# Side chains at the interface of a CheE minibinder

The target is CheE, a chemotaxis protein from Brevundimonas, and the sequence used here may be a single domain of it. The site is a mostly helical surface that mixes nonpolar, polar and charged side chains.

Target sequence: MAVVTHARRKSRLGTMIDAAGGVSVLRALAAANKNLEALKPPSLAEVARQAELMATIVPPATSTGADEDDALNHLYLACTTIIDAAGPFDLDDVCAVVRGLCDLIDASGAERPFDWRVPQVFSSSLAMMLKLDRQAPARAAVRAHLDELIASKTA

Starting binder: MSEEELVELAQIILQAVKISPKNPEPAIPFLEELEEKLKKSNSEASKEVIKEIEKQLKELREEVS

Computed backbone of the complex, before any changes:
């Protein structure tokens, strides 16, 4: 009796939710899509701005270990800012290479010093990827060379 | 892809290759392909990038051998 009563109660509740809940979900999805579309231009501008800033994130020529740590933290923040801004928008390749740069920063230390020529390369490469159509073979080629660069520095 | 975009792409790849340590194998055929495409152009920018590609290819081929 209790099992049958419980199942019937859940089945009846499911039926009562369907029509009104379905319309409310569609309205919520439409509002969410409109909000994402409004966020896309400023989010892409932020990705481009952070990619441009990477070229300026280098320690001074006479740097200390603290200066290098500050520059690495700043570069890491640029990377996480890009991932956060790009994540909702069809930019999975951008996020993937930027995650690779985060991994390189995390792997850097006394035994594996960070190569400070890398931020300029990432800055130029990300700018080219953002300019090229998502499906362009050249964009995939740029990504592949960034992946190879990361692999060569972490091997 | 426009000539200007090909020149810019080649410069980006050359930068990436110059700072990568000794992994010449995937870069050589890609730089050769870029060189062939750029040779179809007669611009001074393309000619200068071709010279840079040829210099880089020479260095990469020597490291392989």
């Amino acid at each position: 009796m209790a099992v049958v009563t419980h199942a019937r109660r859940k089945s009846r509740l499911g039926t009562m939710i369907d029509a009104a809940g379905g319309v409310s979900v569609l309205r919520a999805l439409a509002a969410a899509n409109k909000n994402l579309e409004a966020l896309k231009p400023p989010s892409l501008a932020e990705v481009a701005r952070q990619a441009e800033l990477m070229a300026t994130i280098v320690p001074p020529a006479t740097s200390t270990g603290a200066d290098e740590d500050d520059a690495l933290n700043h570069l890491y923040l640029a990377c996480t800012t890009i991932i956060d801004a790009a994540g909702p928008f069809d930019l999975d390749d951008v996020c993937a290479v930027v995650r690779g740069l985060c991994d390189l920063i995390d792997a850097s230390g006394a035994e594996r010093p960070f190569d400070w020529r890398v931020p300029q390369v990432f800055s130029s490469s990300l700018a080219m990827m953002l300019k090229l159509d998502r499906q362009a073979p050249a964009r995939a080629a740029v990504r592949a060379h960034l992946d190879e660069l990361i692999a060569s520095k972490t091997a | 892809m426009s000539e200007e975009e090909l020149v810019e792409l080649a410069q980006i790849i050359l930068q990436a290759v110059k700072i990568s340590p000794k992994n010449p194998e995937p870069a050589i055929p890609f730089l050769e392909e870029l060189e062939e495409k750029l040779k179809k152009s007669n611009s001074e920018a393309s000619k200068e990038v071709i010279k840079e590609i040829e210099k880089q290819l020479k260095e990469l081929r020597e490291e392989v051998s």

The binder has 65 residues, so every higher residue number belongs to the target. Each design makes swaps in the incumbent, the best binder so far, and is compared with it. All structures and binding effects are model predictions, and experiments might show otherwise.

## 1. What happens with I to E at position 19 and F to S at position 30?

Predicted binding is reduced. In the binder's first helix, I19 lies against the target's R117, V118, V121 and L149, while F30, in the second helix, meets A141 and H145. The variant cannot be placed reliably. Polar replacements probably suit these largely nonpolar contacts poorly, though either swap could be responsible.

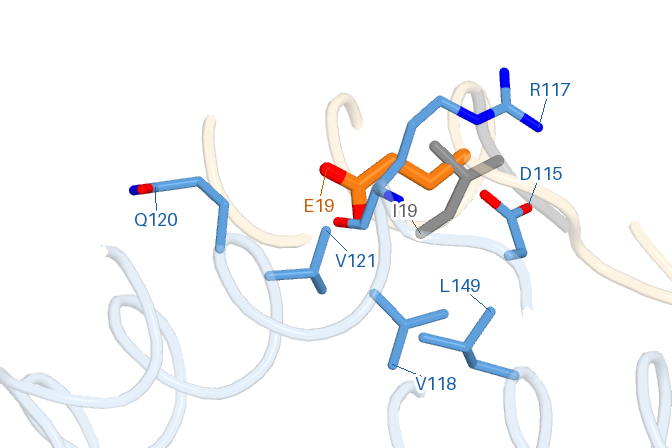
I to E at position 19, overlaid on the earlier design's pose near R117, V118, V121 and L149, with the old side chain gray, the new one orange and target residues blue. Only one of the repeated predictions is pictured each time, with dashes for its possible hydrogen bonds; the text goes by what most predictions agree on, which may be fewer bonds.

## 2. What does S to A at position 20 do?

Predicted binding is unchanged, and the incumbent stays. This loop residue rests against the target's L149 in both forms, so its hydroxyl appears dispensable. The binder's M1 also picks up L132, with no evident benefit.

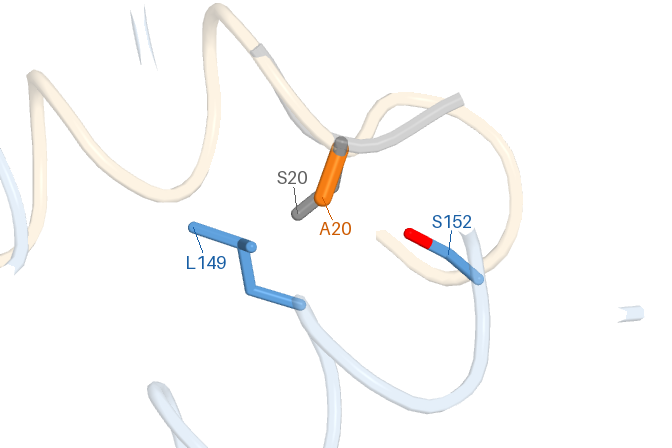
S to A at position 20, beside L149 and S152.

## 3. How do L to V at position 9 and F to L at position 30 fare?

The design is predicted to bind more weakly, and its placement is uncertain. L9, in the first helix, only grazes M128, A138 and V142, and valine would reach less far. The side chain facing A141 and H145 shrinks too, so the cause is unresolved.

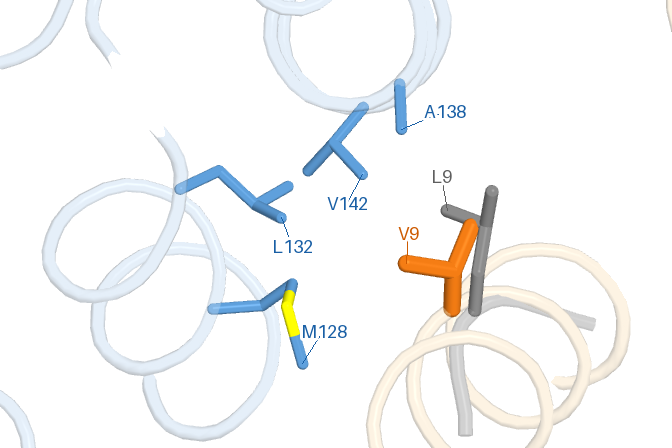
L to V at position 9, near M128, A138 and V142.

## 4. What follows from I to R at position 13?

Computed binding goes down. I13 leans on the target's H145 from the first helix, but with arginine no dependable arrangement emerges. A long, charged side chain may fit badly where a compact, nonpolar one sits.

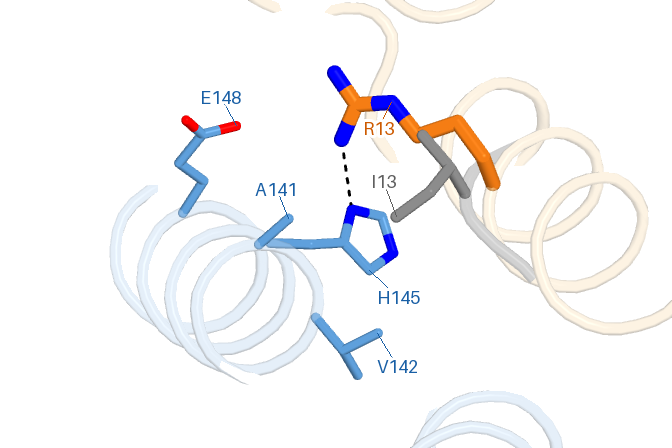
I to R at position 13, near V142 and H145.

## 5. How does I to M at position 12 affect binding?

The swap is predicted to be strongly deleterious. I12, in the first helix, nestles against S124, S125 and M128, and the methionine variant has no trustworthy docking position. Both residues are hydrophobic, which suggests that isoleucine's branched shape matters.

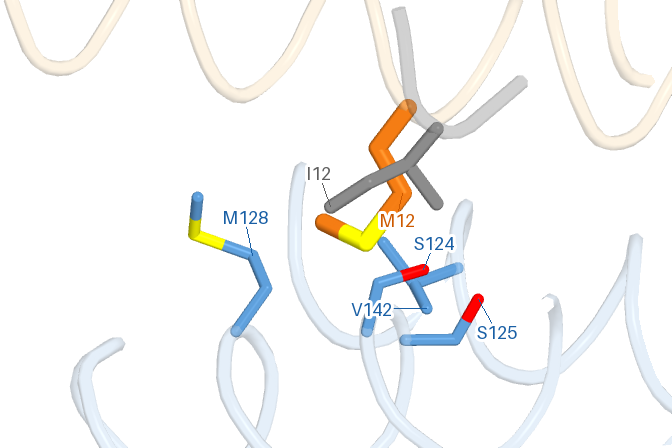
I to M at position 12, facing S124, S125 and M128.

## 6. What about I to L at position 12 with F to L at position 30?

Computed binding goes down sharply, leaving the binder's position in doubt. Leucine branches farther from the backbone than isoleucine and may fit poorly against S124, S125 and M128. That agrees with design 5, although the swap facing A141 and H145 could contribute.

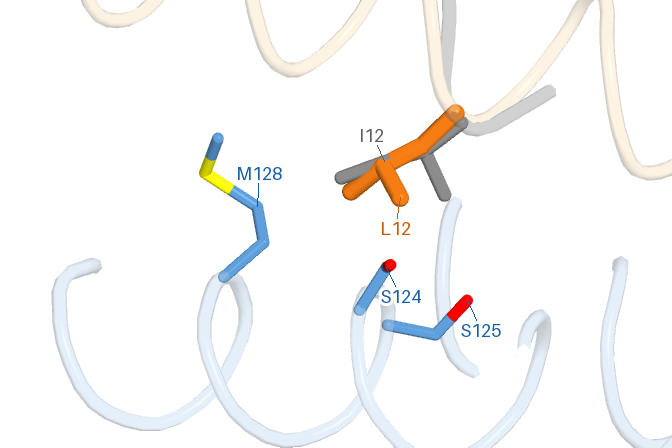
I to L at position 12, facing S124, S125 and M128.

## 7. What comes of M to V at position 1 and I to F at position 13?

This design is predicted to bind more weakly. In the incumbent, the terminal M1 touches A138 and I13 touches H145, whereas the variant's contacts cannot be established. The ring may be too bulky, or the shorter terminal residue may lose its reach.

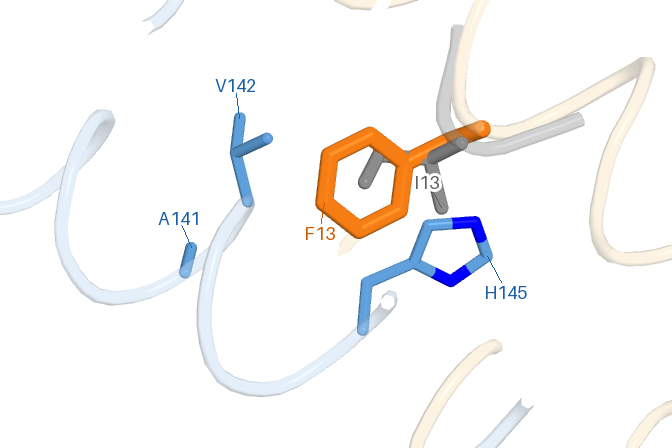
I to F at position 13, near A141, V142 and H145.

## 8. How do E to A at position 8 and P to A at position 26 turn out?

Predicted binding is reduced, with no clear docking arrangement. E8, in the first helix, lies against M128 and forms a salt bridge with K131, which alanine cannot do. That is a plausible cause, but P26, which has no lasting target contact, might help shape the second helix.

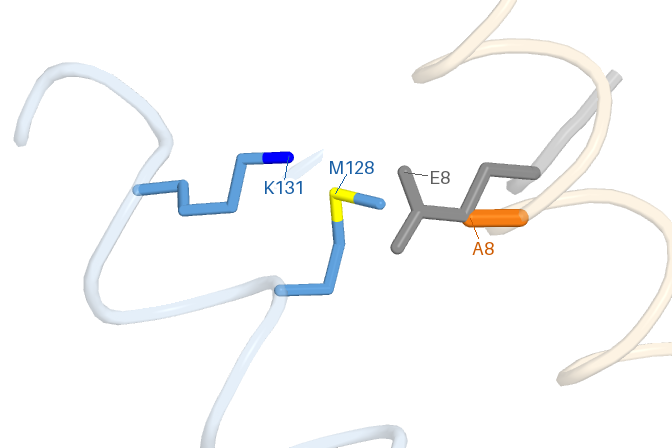
E to A at position 8, beside M128 and K131.

## 9. What happens with L to Y at position 9 and A to I at position 16?

Predicted binding is greatly improved, and this design becomes the incumbent. Where L9 made glancing contacts, Y9 settles against A138, A141 and V142. Farther along the first helix, A16 hardly reached V121, while I16 engages V121, H145, L146 and L149. Both larger side chains probably fill vacant space on a mostly nonpolar surface, but their shares cannot be separated.

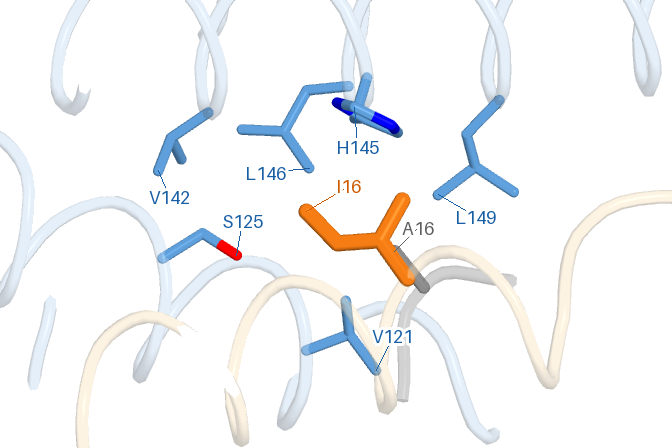
A to I at position 16, among V121, H145, L146 and L149.

## 10. What does I to P at position 12 do?

The design is predicted to bind much more weakly. P12 still meets S124, S125 and M128 but loses V142, which I12 touches in the incumbent. A new hydrogen bond from the binder's Q15 to S124 does not compensate. Proline probably strains the helix as well as lacking isoleucine's shape.

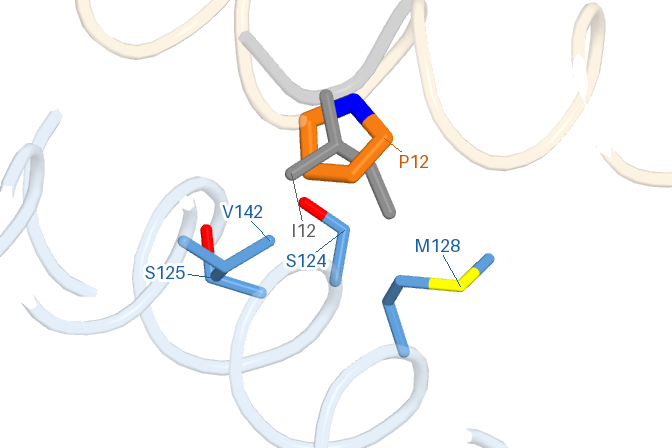
P in place of I at position 12, near S124, S125, M128 and V142.

## 11. How do I to M at position 19 and P to D at position 21 fare?

The pair is predicted to be neutral and is not kept. M19 preserves isoleucine's contacts, including a backbone hydrogen bond to K153. In the loop, D21 retains proline's contact with S152 and adds a backbone hydrogen bond to it, plus a salt bridge with K153. These bonds yield no net gain, for reasons the contacts do not reveal.

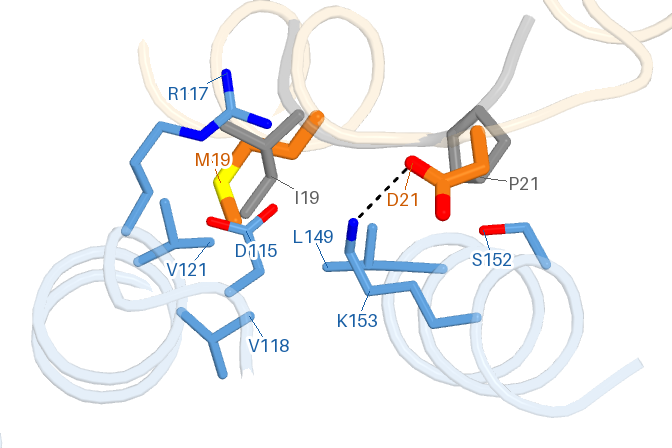
I to M at position 19 and P to D at position 21, near V121, L149, S152 and K153.

## 12. What follows from F to L at position 30?

Computed binding goes up, giving a new incumbent. L30 keeps H145 but gives up A141, so the contacts alone do not explain the gain. The smaller residue may sit more comfortably now that Y9 also reaches A141. Its presence in designs 3 and 6 evidently did not prove it harmful.

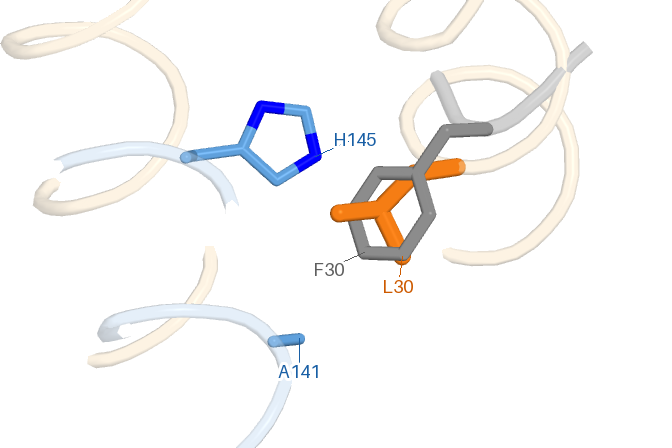
F to L at position 30, beside A141 and H145.

## 13. How does A to S at position 27 affect binding?

Predicted binding is unchanged, so alanine stays. A27 merely brushes H145 from the second helix, while S27 forms a hydrogen bond with it. That bond may only repay the cost of displacing water.

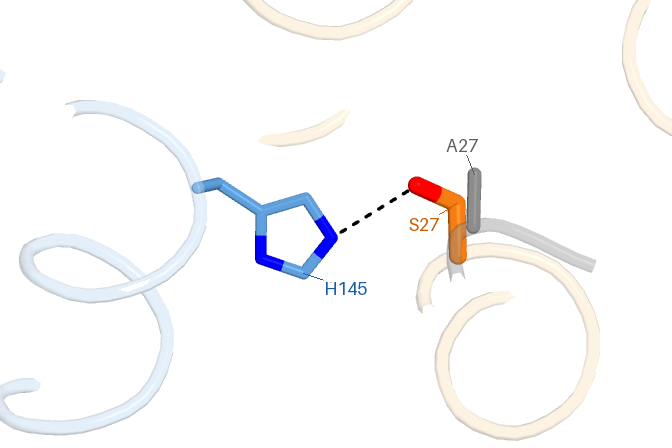
A to S at position 27, beside H145.

## 14. What comes of P to D at position 21 and K to G at position 22?

The design is predicted to bind more tightly and takes over as incumbent. P21 only skims S152 and K153. D21 sits against both, with a backbone hydrogen bond to S152 and a salt bridge to K153. G22 lightly touches E148 and S152, where lysine had no persistent partner. Glycine may let the loop settle, but neither swap is tested alone.

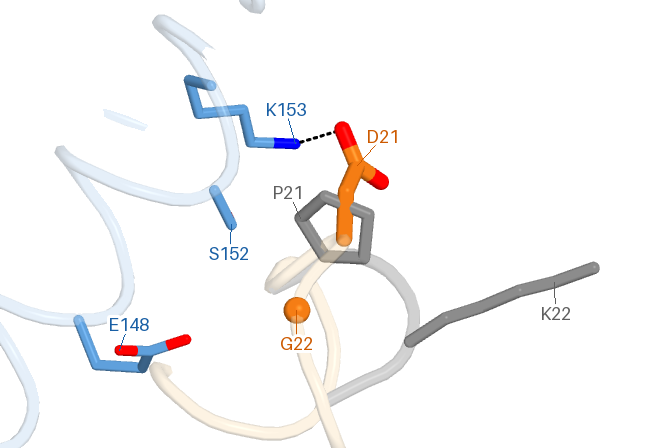
P to D at position 21 and K to G at position 22, near E148, S152 and K153.

## 15. What about P to M at position 26?

The swap is predicted to be deleterious. Neither residue holds a target contact, and the binder's S20 even gains a hydrogen bond to S152. The contacts leave the loss unexplained, though proline may brace the start of the second helix, consistent with design 8.

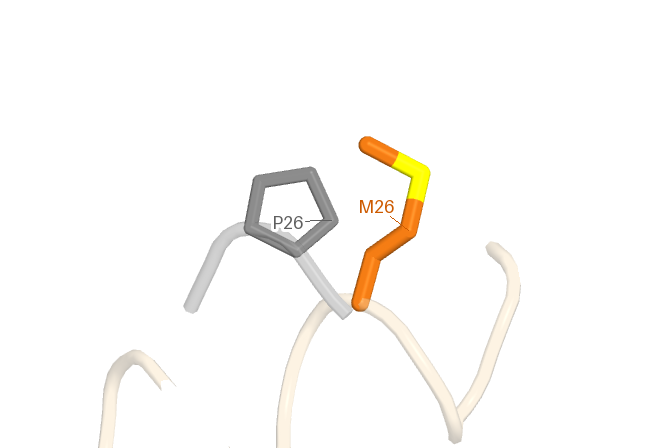
P to M at position 26, with no target residue close enough to draw.

## 16. How do E to Q at position 5 and L to F at position 30 turn out?

Predicted binding is about the same, and the incumbent stands. E5, in the first helix, rests on K131, while uncharged Q5 only grazes M128, K131 and L132. F30 regains A141 alongside H145. The effects may offset each other, or leucine's advantage may depend on its surroundings.

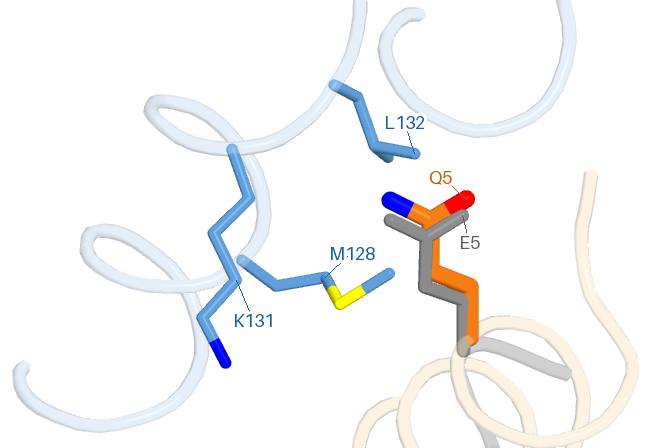
E to Q at position 5, near M128, K131 and L132.

## 17. What happens with D to T at position 21 and R to Y at position 61?

Together they are predicted to be neutral, and neither is retained. T21 loses the salt bridge with K153 but keeps the backbone hydrogen bond to S152 and also bonds to that residue's backbone. Position 61, in the third helix, has no stable target contact either way. A negative charge at 21 therefore seems optional.

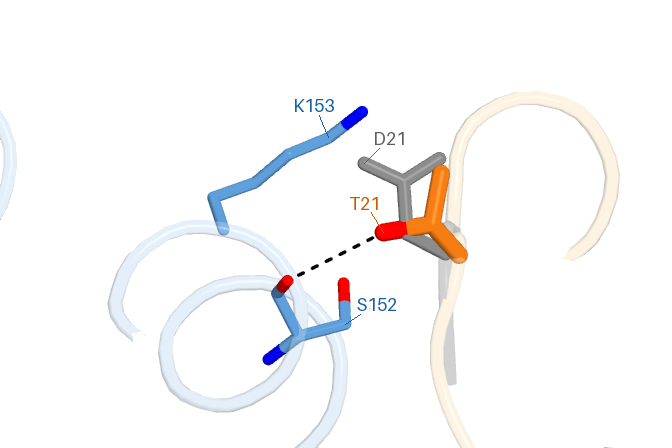
D to T at position 21, beside S152 and K153.

## 18. What does E to K at position 25 do?

Computed binding holds level, so the incumbent remains. Neither side chain engages the target from this spot in the second helix, which probably explains why reversing the charge matters so little.

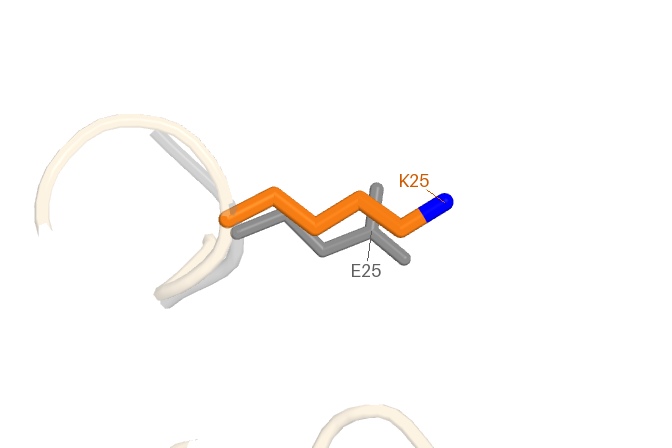
E to K at position 25, with no target residue close enough to draw.

## 19. How do Y to P at position 9 and I to V at position 16 fare?

Predicted binding is greatly reduced. P9 keeps A138 but trades A141 and V142 for M128 and L132, while V16 reaches isoleucine's partners with less bulk. Elsewhere, the binder's L6 meets A138, I13 meets A141, and D21 approaches the like-charged D115. A distorted first helix and looser packing could both contribute.

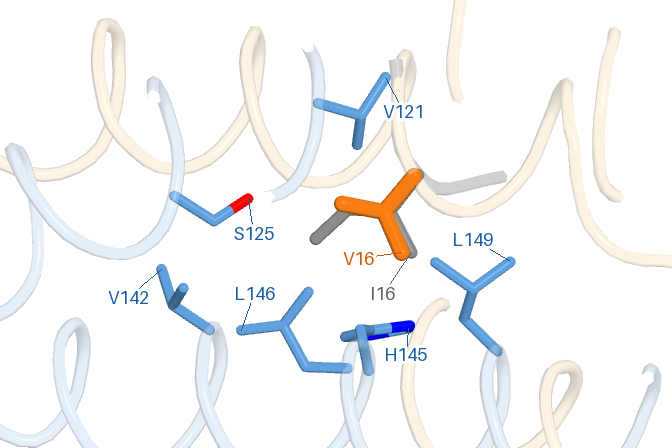
I to V at position 16, among V121, H145, L146 and L149.

## Which design is best, and what does CheE want from a binder?

Design 14 is the best overall. It carries Y9, I16, D21, G22 and L30, has a confidently modelled interface, and is predicted to bind much more tightly than the start.

Final binder: MSEEELVEYAQIILQIVKISDGNPEPAIPLLEELEEKLKKSNSEASKEVIKEIEKQLKELREEVS

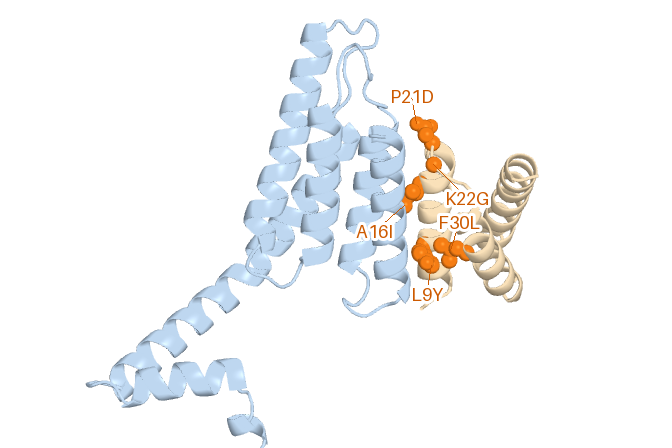
The final complex, with the target pale blue, the binder pale orange and side chains that differ from the start as orange spheres.

The predictions favor a largely hydrophobic face on the binder's first helix. Position 12 prefers isoleucine against the target's S124, S125, M128 and V142, and position 13 suits a compact nonpolar residue near H145. Tyrosine at 9 and isoleucine at 16, as a pair, cover the surface from A138 to L149. Position 19 suits isoleucine or perhaps methionine against V118, V121 and L149.

Around this core, they favor keeping E8 beside K131, a small hydrogen-bonding residue at 21 beside S152 together with G22, and P26 in the second helix. Leucine at 30 suits H145, though its edge over phenylalanine is not consistent. They disfavor proline within the first helix, other shapes at 12, and long or charged residues at 13, and they do not reliably reward extra polar bonds at the rim.